A binder for this site on a bacterial YraN family protein had to cover a mixed surface. Aromatic and aliphatic side chains from several strands adjoined a leucine- and valine-bearing helix, and around them ran loops with acidic groups and exposed backbone. The chemical problem was to bury the nonpolar groups without stranding the polar ones.

The target sequence was: MSYDKHGRGMVAVNLVHNYLIKKGYQVFNEDQSQGIIDMVAINEEGDILLIDVKALARRTDGTKINRILRLNQKKLEQVLGIKIQLIYADVDTGEIEFNRR

The starting design, a 76-residue helical minibinder, was: MSFIEFLKRIKEFLKLIKDYSKDERKEFIKSVIFILLAAFKYMLKKFAEKDEARAKRAEEYEKFIEELEELMKELE

Co-folded model of the target and the binder:
């Protein structure tokens, strides 16, 4: 398997998927679709997460590089009234960062 | 926001996107369908393990989702 951009993206998605399962969510991945988000996660409290997975990257001073939503993602948030969550994964270390927005 | 209100917002949005480009409409419709199917599968799993009242509510959600799918076909 190539560990280039495509393969690392798949690993990142899998890391986030497993992370959310450990948090008690049932997780649904978007496959073979031209969709705007990567995942939906739902738990027994009725919490619904709409998820976009991002690579965890850091500047030379160690601070996380924060990503912003794409235009179509912002439009989807406005329509649904539900915020899309950015969850960051480091495919080399397995580190996950998720700050609920 | 209740799940029923969420479905109503999607229904109104699908009417409003008629003026979007064909590619933009397709992308949004696929994402909305994905979200609805995820929620539907989750609810069916939970209701299969619980009581008759919740199973009946799952049937109502199935019918509502079928109506949305028919509306989406009209937009394509």
């Amino acid at each position: 398997m190539s560990y280039d951009k495509h393969g690392r993206g798949m690993v990142a998605v899998n890391l986030v998927h497993n992370y959310l399962i450990k948090k008690g969510y049932q997780v649904f991945n978007e496959d073979q679709s031209q969709g705007i988000i990567d995942m939906v996660a739902i738990n027994e409290e009725g919490d619904i997460l709409l998820i976009d997975v991002k690579a965890l990257a850091r500047r030379t001073d160690g601070t996380k590089i924060n990503r912003i939503l794409r235009l179509n993602q912002k439009k989807l948030e406005q329509v649904l009234g539900i915020k899309i969550q950015l969850i960051y994964a480091d495919v080399d270390t397995g580190e996950i960062e998720f700050n609920r927005r | 926001m209740s799940f029923i209100e969420f479905l109503k917002r999607i229904k109104e949005f699908l009417k409003l996107i008629k003026d979007y480009s064909k590619d933009e409409r397709k992308e949004f419709i696929k994402s909305v369908i994905f979200i609805l199917l995820a929620a539907f599968k989750y609810m069916l799993k939970k209701f299969a393990e619980k009581d008759e009242a919740r199973a009946k509510r799952a049937e109502e959600y199935e019918k509502f989702i079928e109506e949305l799918e028919e509306l989406m076909k009209e937009l394509e």

All structures and effects described here were computed, by predicting each complex and scoring its interface, and none was measured. Each variant was compared with the parent sequence, meaning the best design up to that point. All swaps were in the binder.

The first variant combined F6M, A38W and A39L. Phe6, in the binder's first helix, had rested on target Ile82; in the second helix, Ala38 had lain against target Phe28 and Val40, and Ala39 had grazed target Ile42. The variant was expected to be a weaker binder. It had no reliable placement on the target, perhaps because two enlarged side chains held the helix off the strands.

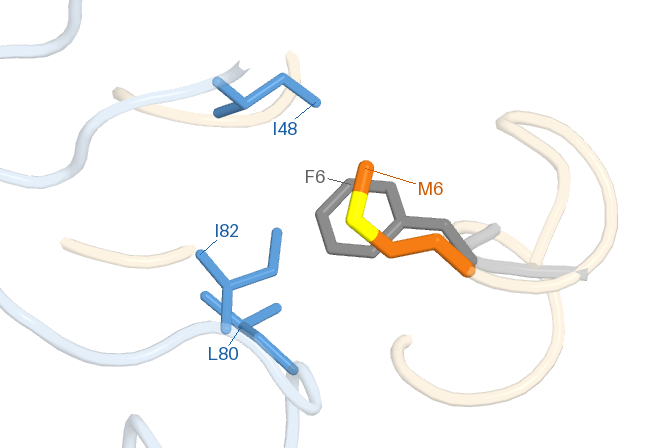
The F6M swap beside target Ile48, Leu80 and Ile82, with the old side chain in gray, the new one in orange and target residues in blue. Here and below, any dashes link polar atoms that lie close in one sampled model; a bond that most other predictions lack is treated as absent in the text.

Next came E24R, A38L and Y42D. Binder Glu24 had formed a salt bridge with target Lys75. Binder Tyr42 had covered target Gln26, Phe28, Ile42 and Asn43, and hydrogen-bonded to the backbone of Asn43 and Glu44. Together the swaps were predicted to impair binding, and no dependable pose emerged. Charge reversal, crowding at position 38 and a carboxylate on a nonpolar patch were all plausible causes.

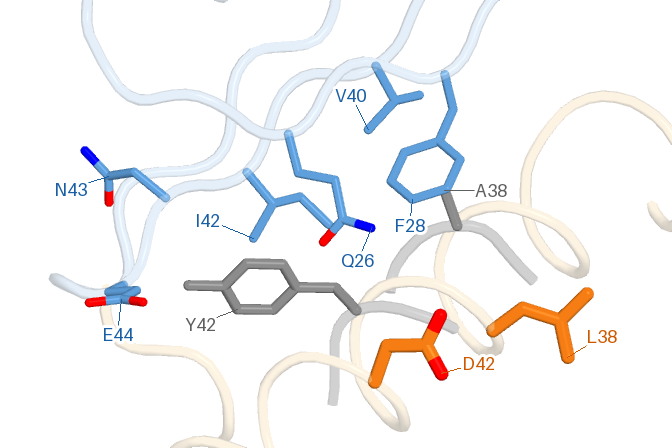
Y42D and A38L with target Gln26, Phe28, Val40, Ile42, Asn43 and Glu44.

I10V, I35L and K41L altered binder residues that had touched, respectively, target Leu80, the target cluster of Ile37, Val40 and Leu50, and target Phe28. The modelled interaction got weaker. With the binding mode uncertain, contacts could not explain why, although even modest changes of shape can disturb close packing.

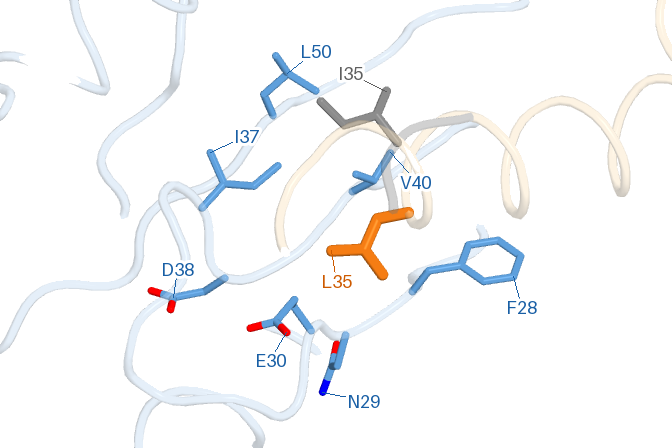
I35L among target Phe28, Ile37, Val40 and Leu50.

In the variant carrying R9L, F34N and I35W, the replaced Arg9 had only brushed target Val79, Leu80 and Gly81. Binder Phe34, next to Ile35, had spread across target Phe28, Asn29, Glu30, Ile37, Met39 and Val40. This set was predicted to destabilize the complex and gave no trustworthy pose. Asparagine may have covered too little surface, and tryptophan may have needed too much room.

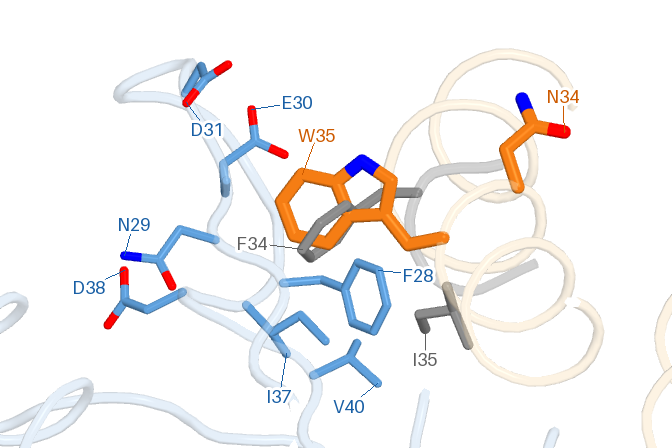
I35W and F34N with target Phe28, Asn29, Glu30, Ile37 and Val40.

E27W, F28R and A38D followed. Binder Glu27 had touched target Ile36 and hydrogen-bonded to Asn72, while binder Phe28 had lain among target Ile36, Asn72, Lys75 and Leu76. The result was inferior by the score, with its position on the target unresolved. Arginine near target Lys75 and aspartate against target Phe28 and Val40 could each have been costly.

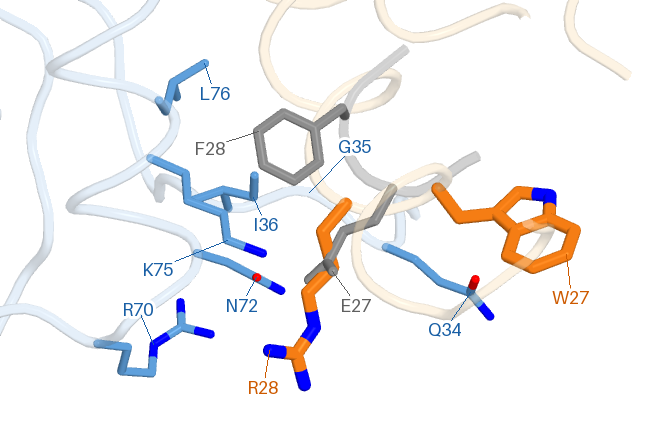
F28R and E27W, with the variant overlaid on the parent's pose, near target Ile36, Asn72, Lys75 and Leu76.

Another variant joined F13H, K30G and Y42F. Binder Phe13 had leaned on target Val79, Lys30 had skimmed target Ser33 and Gln34, and Tyr42 had supplied both ring packing and backbone hydrogen bonds. This design was expected to be a much stronger binder and became the parent sequence. His13 retained target Val79, Gly30 made no lasting contact, and Phe42 kept the ring's packing without the hydrogen bonds, which were therefore apparently dispensable. Binder Arg9 gained hydrogen bonds to the backbone of target Gln78 and Val79. These may have helped seat the first helix, but no single swap could be credited.

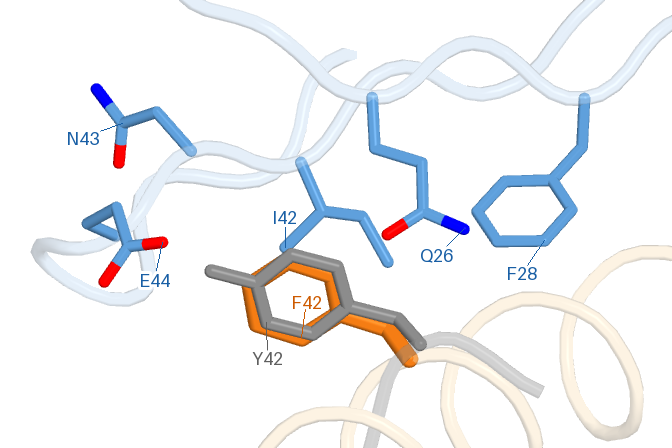
Y42F with target Gln26, Phe28, Ile42, Asn43 and Glu44.

I10V, E27I and F34Y were then made on that parent. Binder Ile10 had contacted target Val79 and Leu80, Glu27 had followed target Gln34, Gly35 and Ile36, and Phe34 had kept its broad footprint. The modelled interaction became much weaker, and no convincing pose remained. One possibility was that the tyrosine hydroxyl found neither room nor a partner.

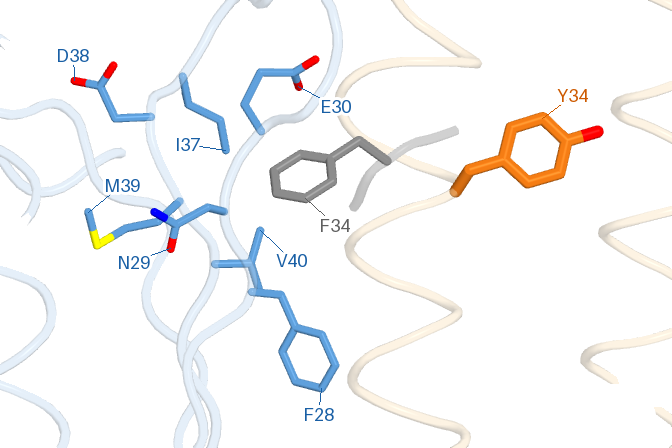
F34Y with target Phe28, Asn29, Glu30, Ile37, Met39 and Val40.

K26L and F34H paired a binder lysine that had no persistent target contact with the same extensively packed phenylalanine. They were predicted to impair binding severely. The complex could not be placed reliably, but the parent's contacts pointed to position 34, where a smaller, more polar ring would probably suit target Ile37 and Val40 less well.

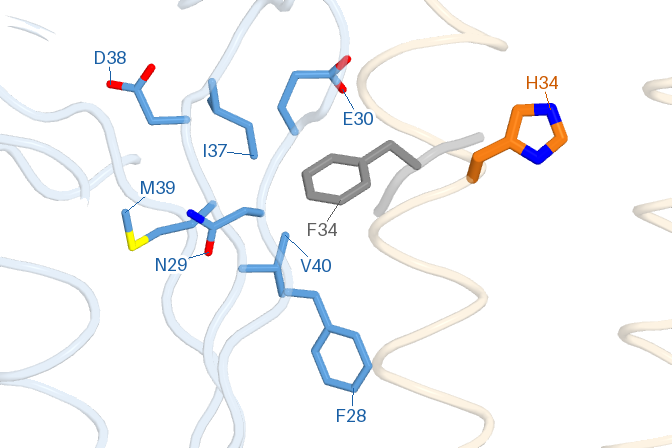
F34H with target Phe28, Asn29, Glu30, Ile37, Met39 and Val40.

F6L and I35G came next. Binder Phe6 had sat on target Leu80 and Ile82, and Ile35 had reached target Ile37, Val40, Leu50, Leu76 and Leu80. The pair was far inferior by the score. Leu6 kept both partners, whereas Gly35 merely grazed target Phe28 and Val40, and the binder shifted. Removing the side chain at position 35 without adequate replacement packing was the likelier cause.

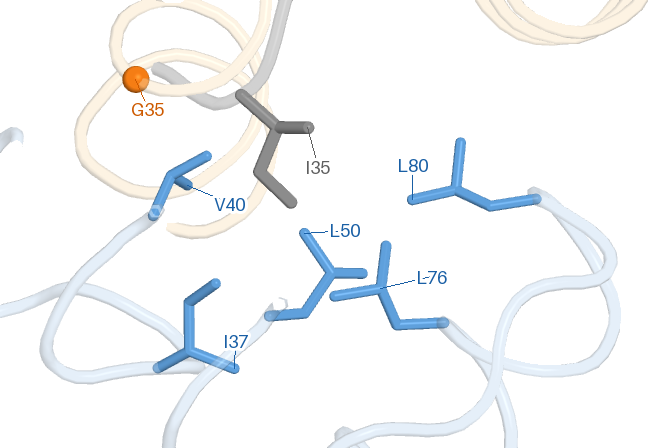
I35G with target Ile37, Val40, Leu50, Leu76 and Leu80.

F6L was also combined with K26E, exchanging the ring on target Leu80 and Ile82 and reversing a charge that had no regular partner. These swaps were predicted to stabilize the complex, and both were carried forward. Leu6 touched only Leu80, and Glu26 stayed clear of the target, while binder Arg9 gained target Gly81 and binder Leu16 gained target Val79. The contacts did not clearly explain the gain, but leucine's acceptance here strengthened the case against Gly35 in the preceding variant.

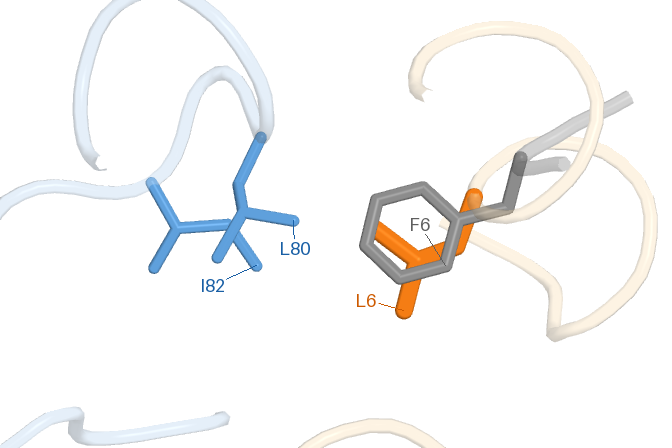
F6L with target Leu80 and Ile82.

I35V, A38D and K41P all fell in the binder's second helix, where Ile35 had met the target's aliphatic cluster and Ala38 and Lys41 had shared target Phe28. A much weaker binder was predicted, with no settled pose. Aspartate would be expensive to bury there, and proline, lacking an amide hydrogen, may have distorted this turn of the helix.

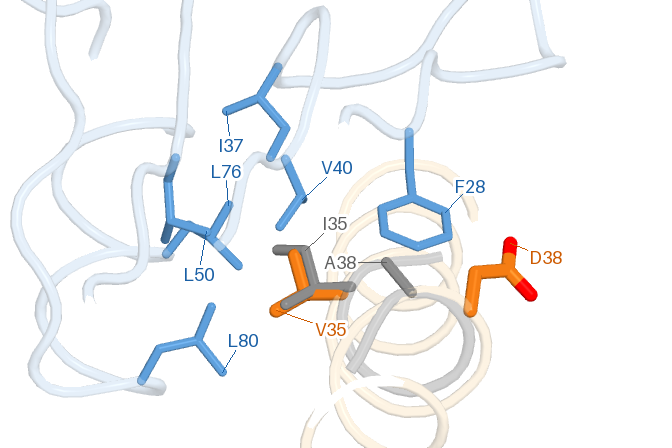
I35V and A38D with target Phe28, Ile37, Val40, Leu50, Leu76 and Leu80.

H13Y, I35G and Y61F changed the binder's histidine on target Val79, its isoleucine in the aliphatic cluster and a third-helix tyrosine that had no stable target contact. The combination was predicted to destabilize the complex greatly. Tyr13 still met Val79 and Phe61 stayed away, but Gly35 again made only marginal contact. The binder shifted, and its Arg9 lost hydrogen bonds to the backbone of target Gln78 and Leu80. The repeated pattern implicated glycine.

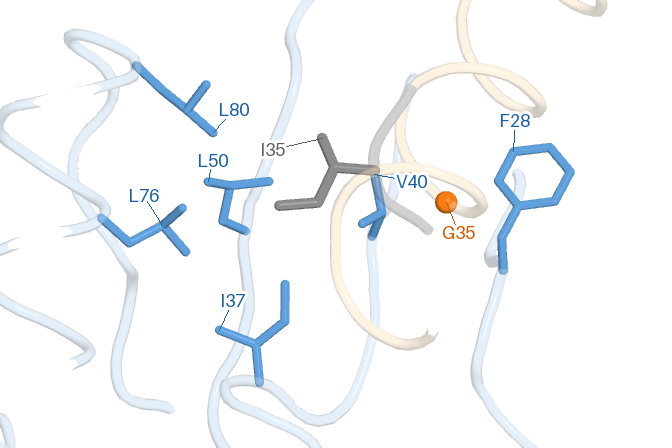
I35G with target Phe28, Ile37, Val40, Leu50, Leu76 and Leu80.

With F42L and E49K, the binder residues replaced were the ring on target Gln26, Phe28, Ile42 and Asn43 and a glutamate near the like-charged target Glu44. Predicted binding was markedly impaired. Leu42 no longer reached Asn43, and Lys49 formed no lasting contact. Since relieving repulsion should not itself hurt, the position probably favored a flat aromatic face, although the swaps were not separated.

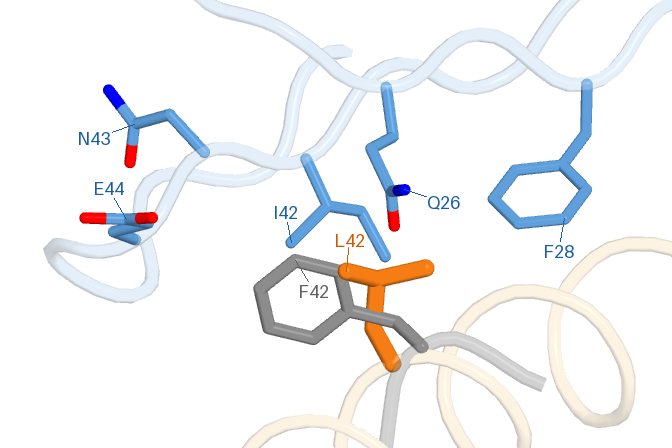
F42L with target Gln26, Phe28, Ile42, Asn43 and Glu44.

F28A and F34D replaced two binder rings. Phe28 had engaged target Ile36, Lys75, Leu76 and Val79, and Phe34 had spanned target Phe28 through Glu30 as well as Ile37, Met39 and Val40. The modelled interaction weakened. The binder adopted a different pose, in which Ala28 touched only target Ile36 and Asp34 had no consistent partner. Lost nonpolar cover, perhaps with repulsion from target Glu30, was a reasonable explanation.

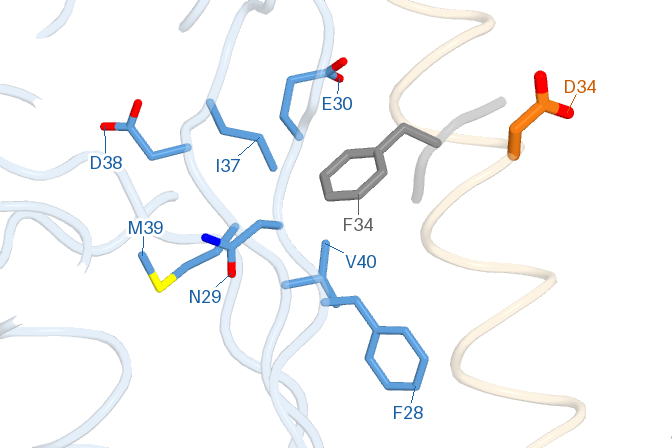
F34D with target Phe28, Asn29, Glu30, Ile37, Met39 and Val40.

A38M, F42M and K45E ran along one face of the binder's second helix. Ala38 and Phe42 had both pressed on target Phe28, and Lys45 had lightly met target Gln26. By the score, this variant was greatly inferior, and its pose was uncertain. Methionine may have been too long for position 38 and too flexible to stand in for the ring at 42.

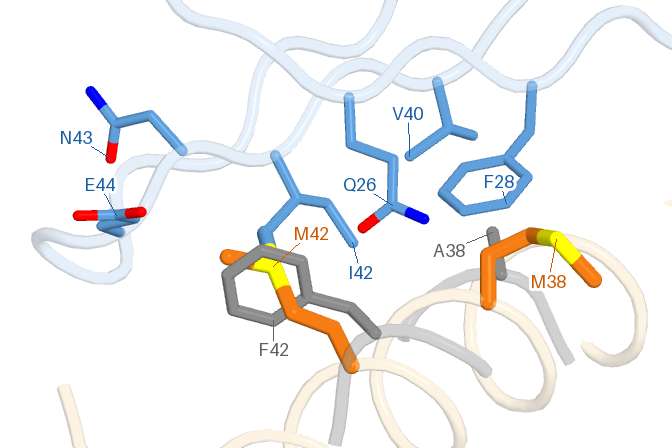
F42M and A38M with target Gln26, Phe28, Val40, Ile42, Asn43 and Glu44.

F28A was tried again with I35P and M43Y. Binder Phe28 and Ile35 had both reached the target helix, including Leu76, whereas Met43 had made no sustained contact. The swaps were predicted to improve binding and were kept. In a shifted pose, Ala28 just brushed target Ile36, Pro35 packed against target Phe28 and Val40, and Tyr43 covered target Ile42, Glu44, Glu45 and Gly46. Proline often disrupts helices, but here its compact ring offered packing that glycine had lacked. Tyrosine's added surface may have offset the lost contacts, though the individual contributions remained unknown.

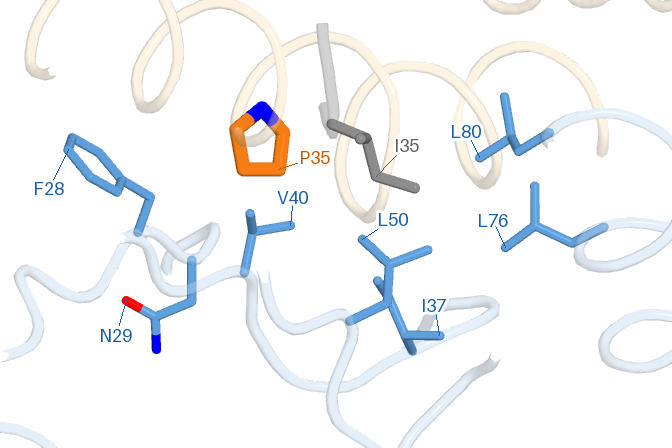
I35P with target Phe28, Asn29, Ile37, Val40, Leu50, Leu76 and Leu80.

This variant was the best overall and was expected to be a far stronger binder than the starting design, with a confidently modelled interface. It carried F6L, F13H, K26E, F28A, K30G, I35P, Y42F and M43Y.

Its sequence was: MSFIELLKRIKEHLKLIKDYSKDEREEAIGSVIFPLLAAFKFYLKKFAEKDEARAKRAEEYEKFIEELEELMKELE

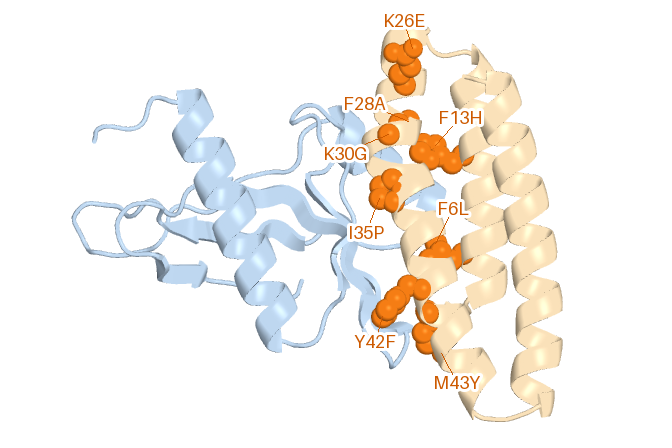
The final complex, with the target in pale blue, the binder in pale orange and side chains that differ from the start as orange spheres.

Taken together, the predictions favored close nonpolar cover of target Phe28, Val40 and Ile42. The binder supplied this with a compact ring at position 35, alanines at 38 and 39, phenylalanine at 42 and tyrosine at 43, while its Phe3 and Phe40 covered target Ile48. Around the target helix, the favored arrangement placed binder Leu6, His13 and Leu16 against Val79 and Leu80, with Arg9 hydrogen-bonding to the backbone. Binder Ser31 bonded to the backbone of target Ile36, and binder Val32 packed beside it.

The predictions disfavored variants with bulk or charge at binder position 38, glycine at 35 or a nonaromatic residue at 42. Every variant that replaced binder Phe34 also fared worse, although that ring was not among the final pose's main contacts. Because the swaps came in groups, these preferences remained inferences, and they depended on the pose: the bulk of binder Phe28 and Ile35 could be given up in a design that shifted and found new packing.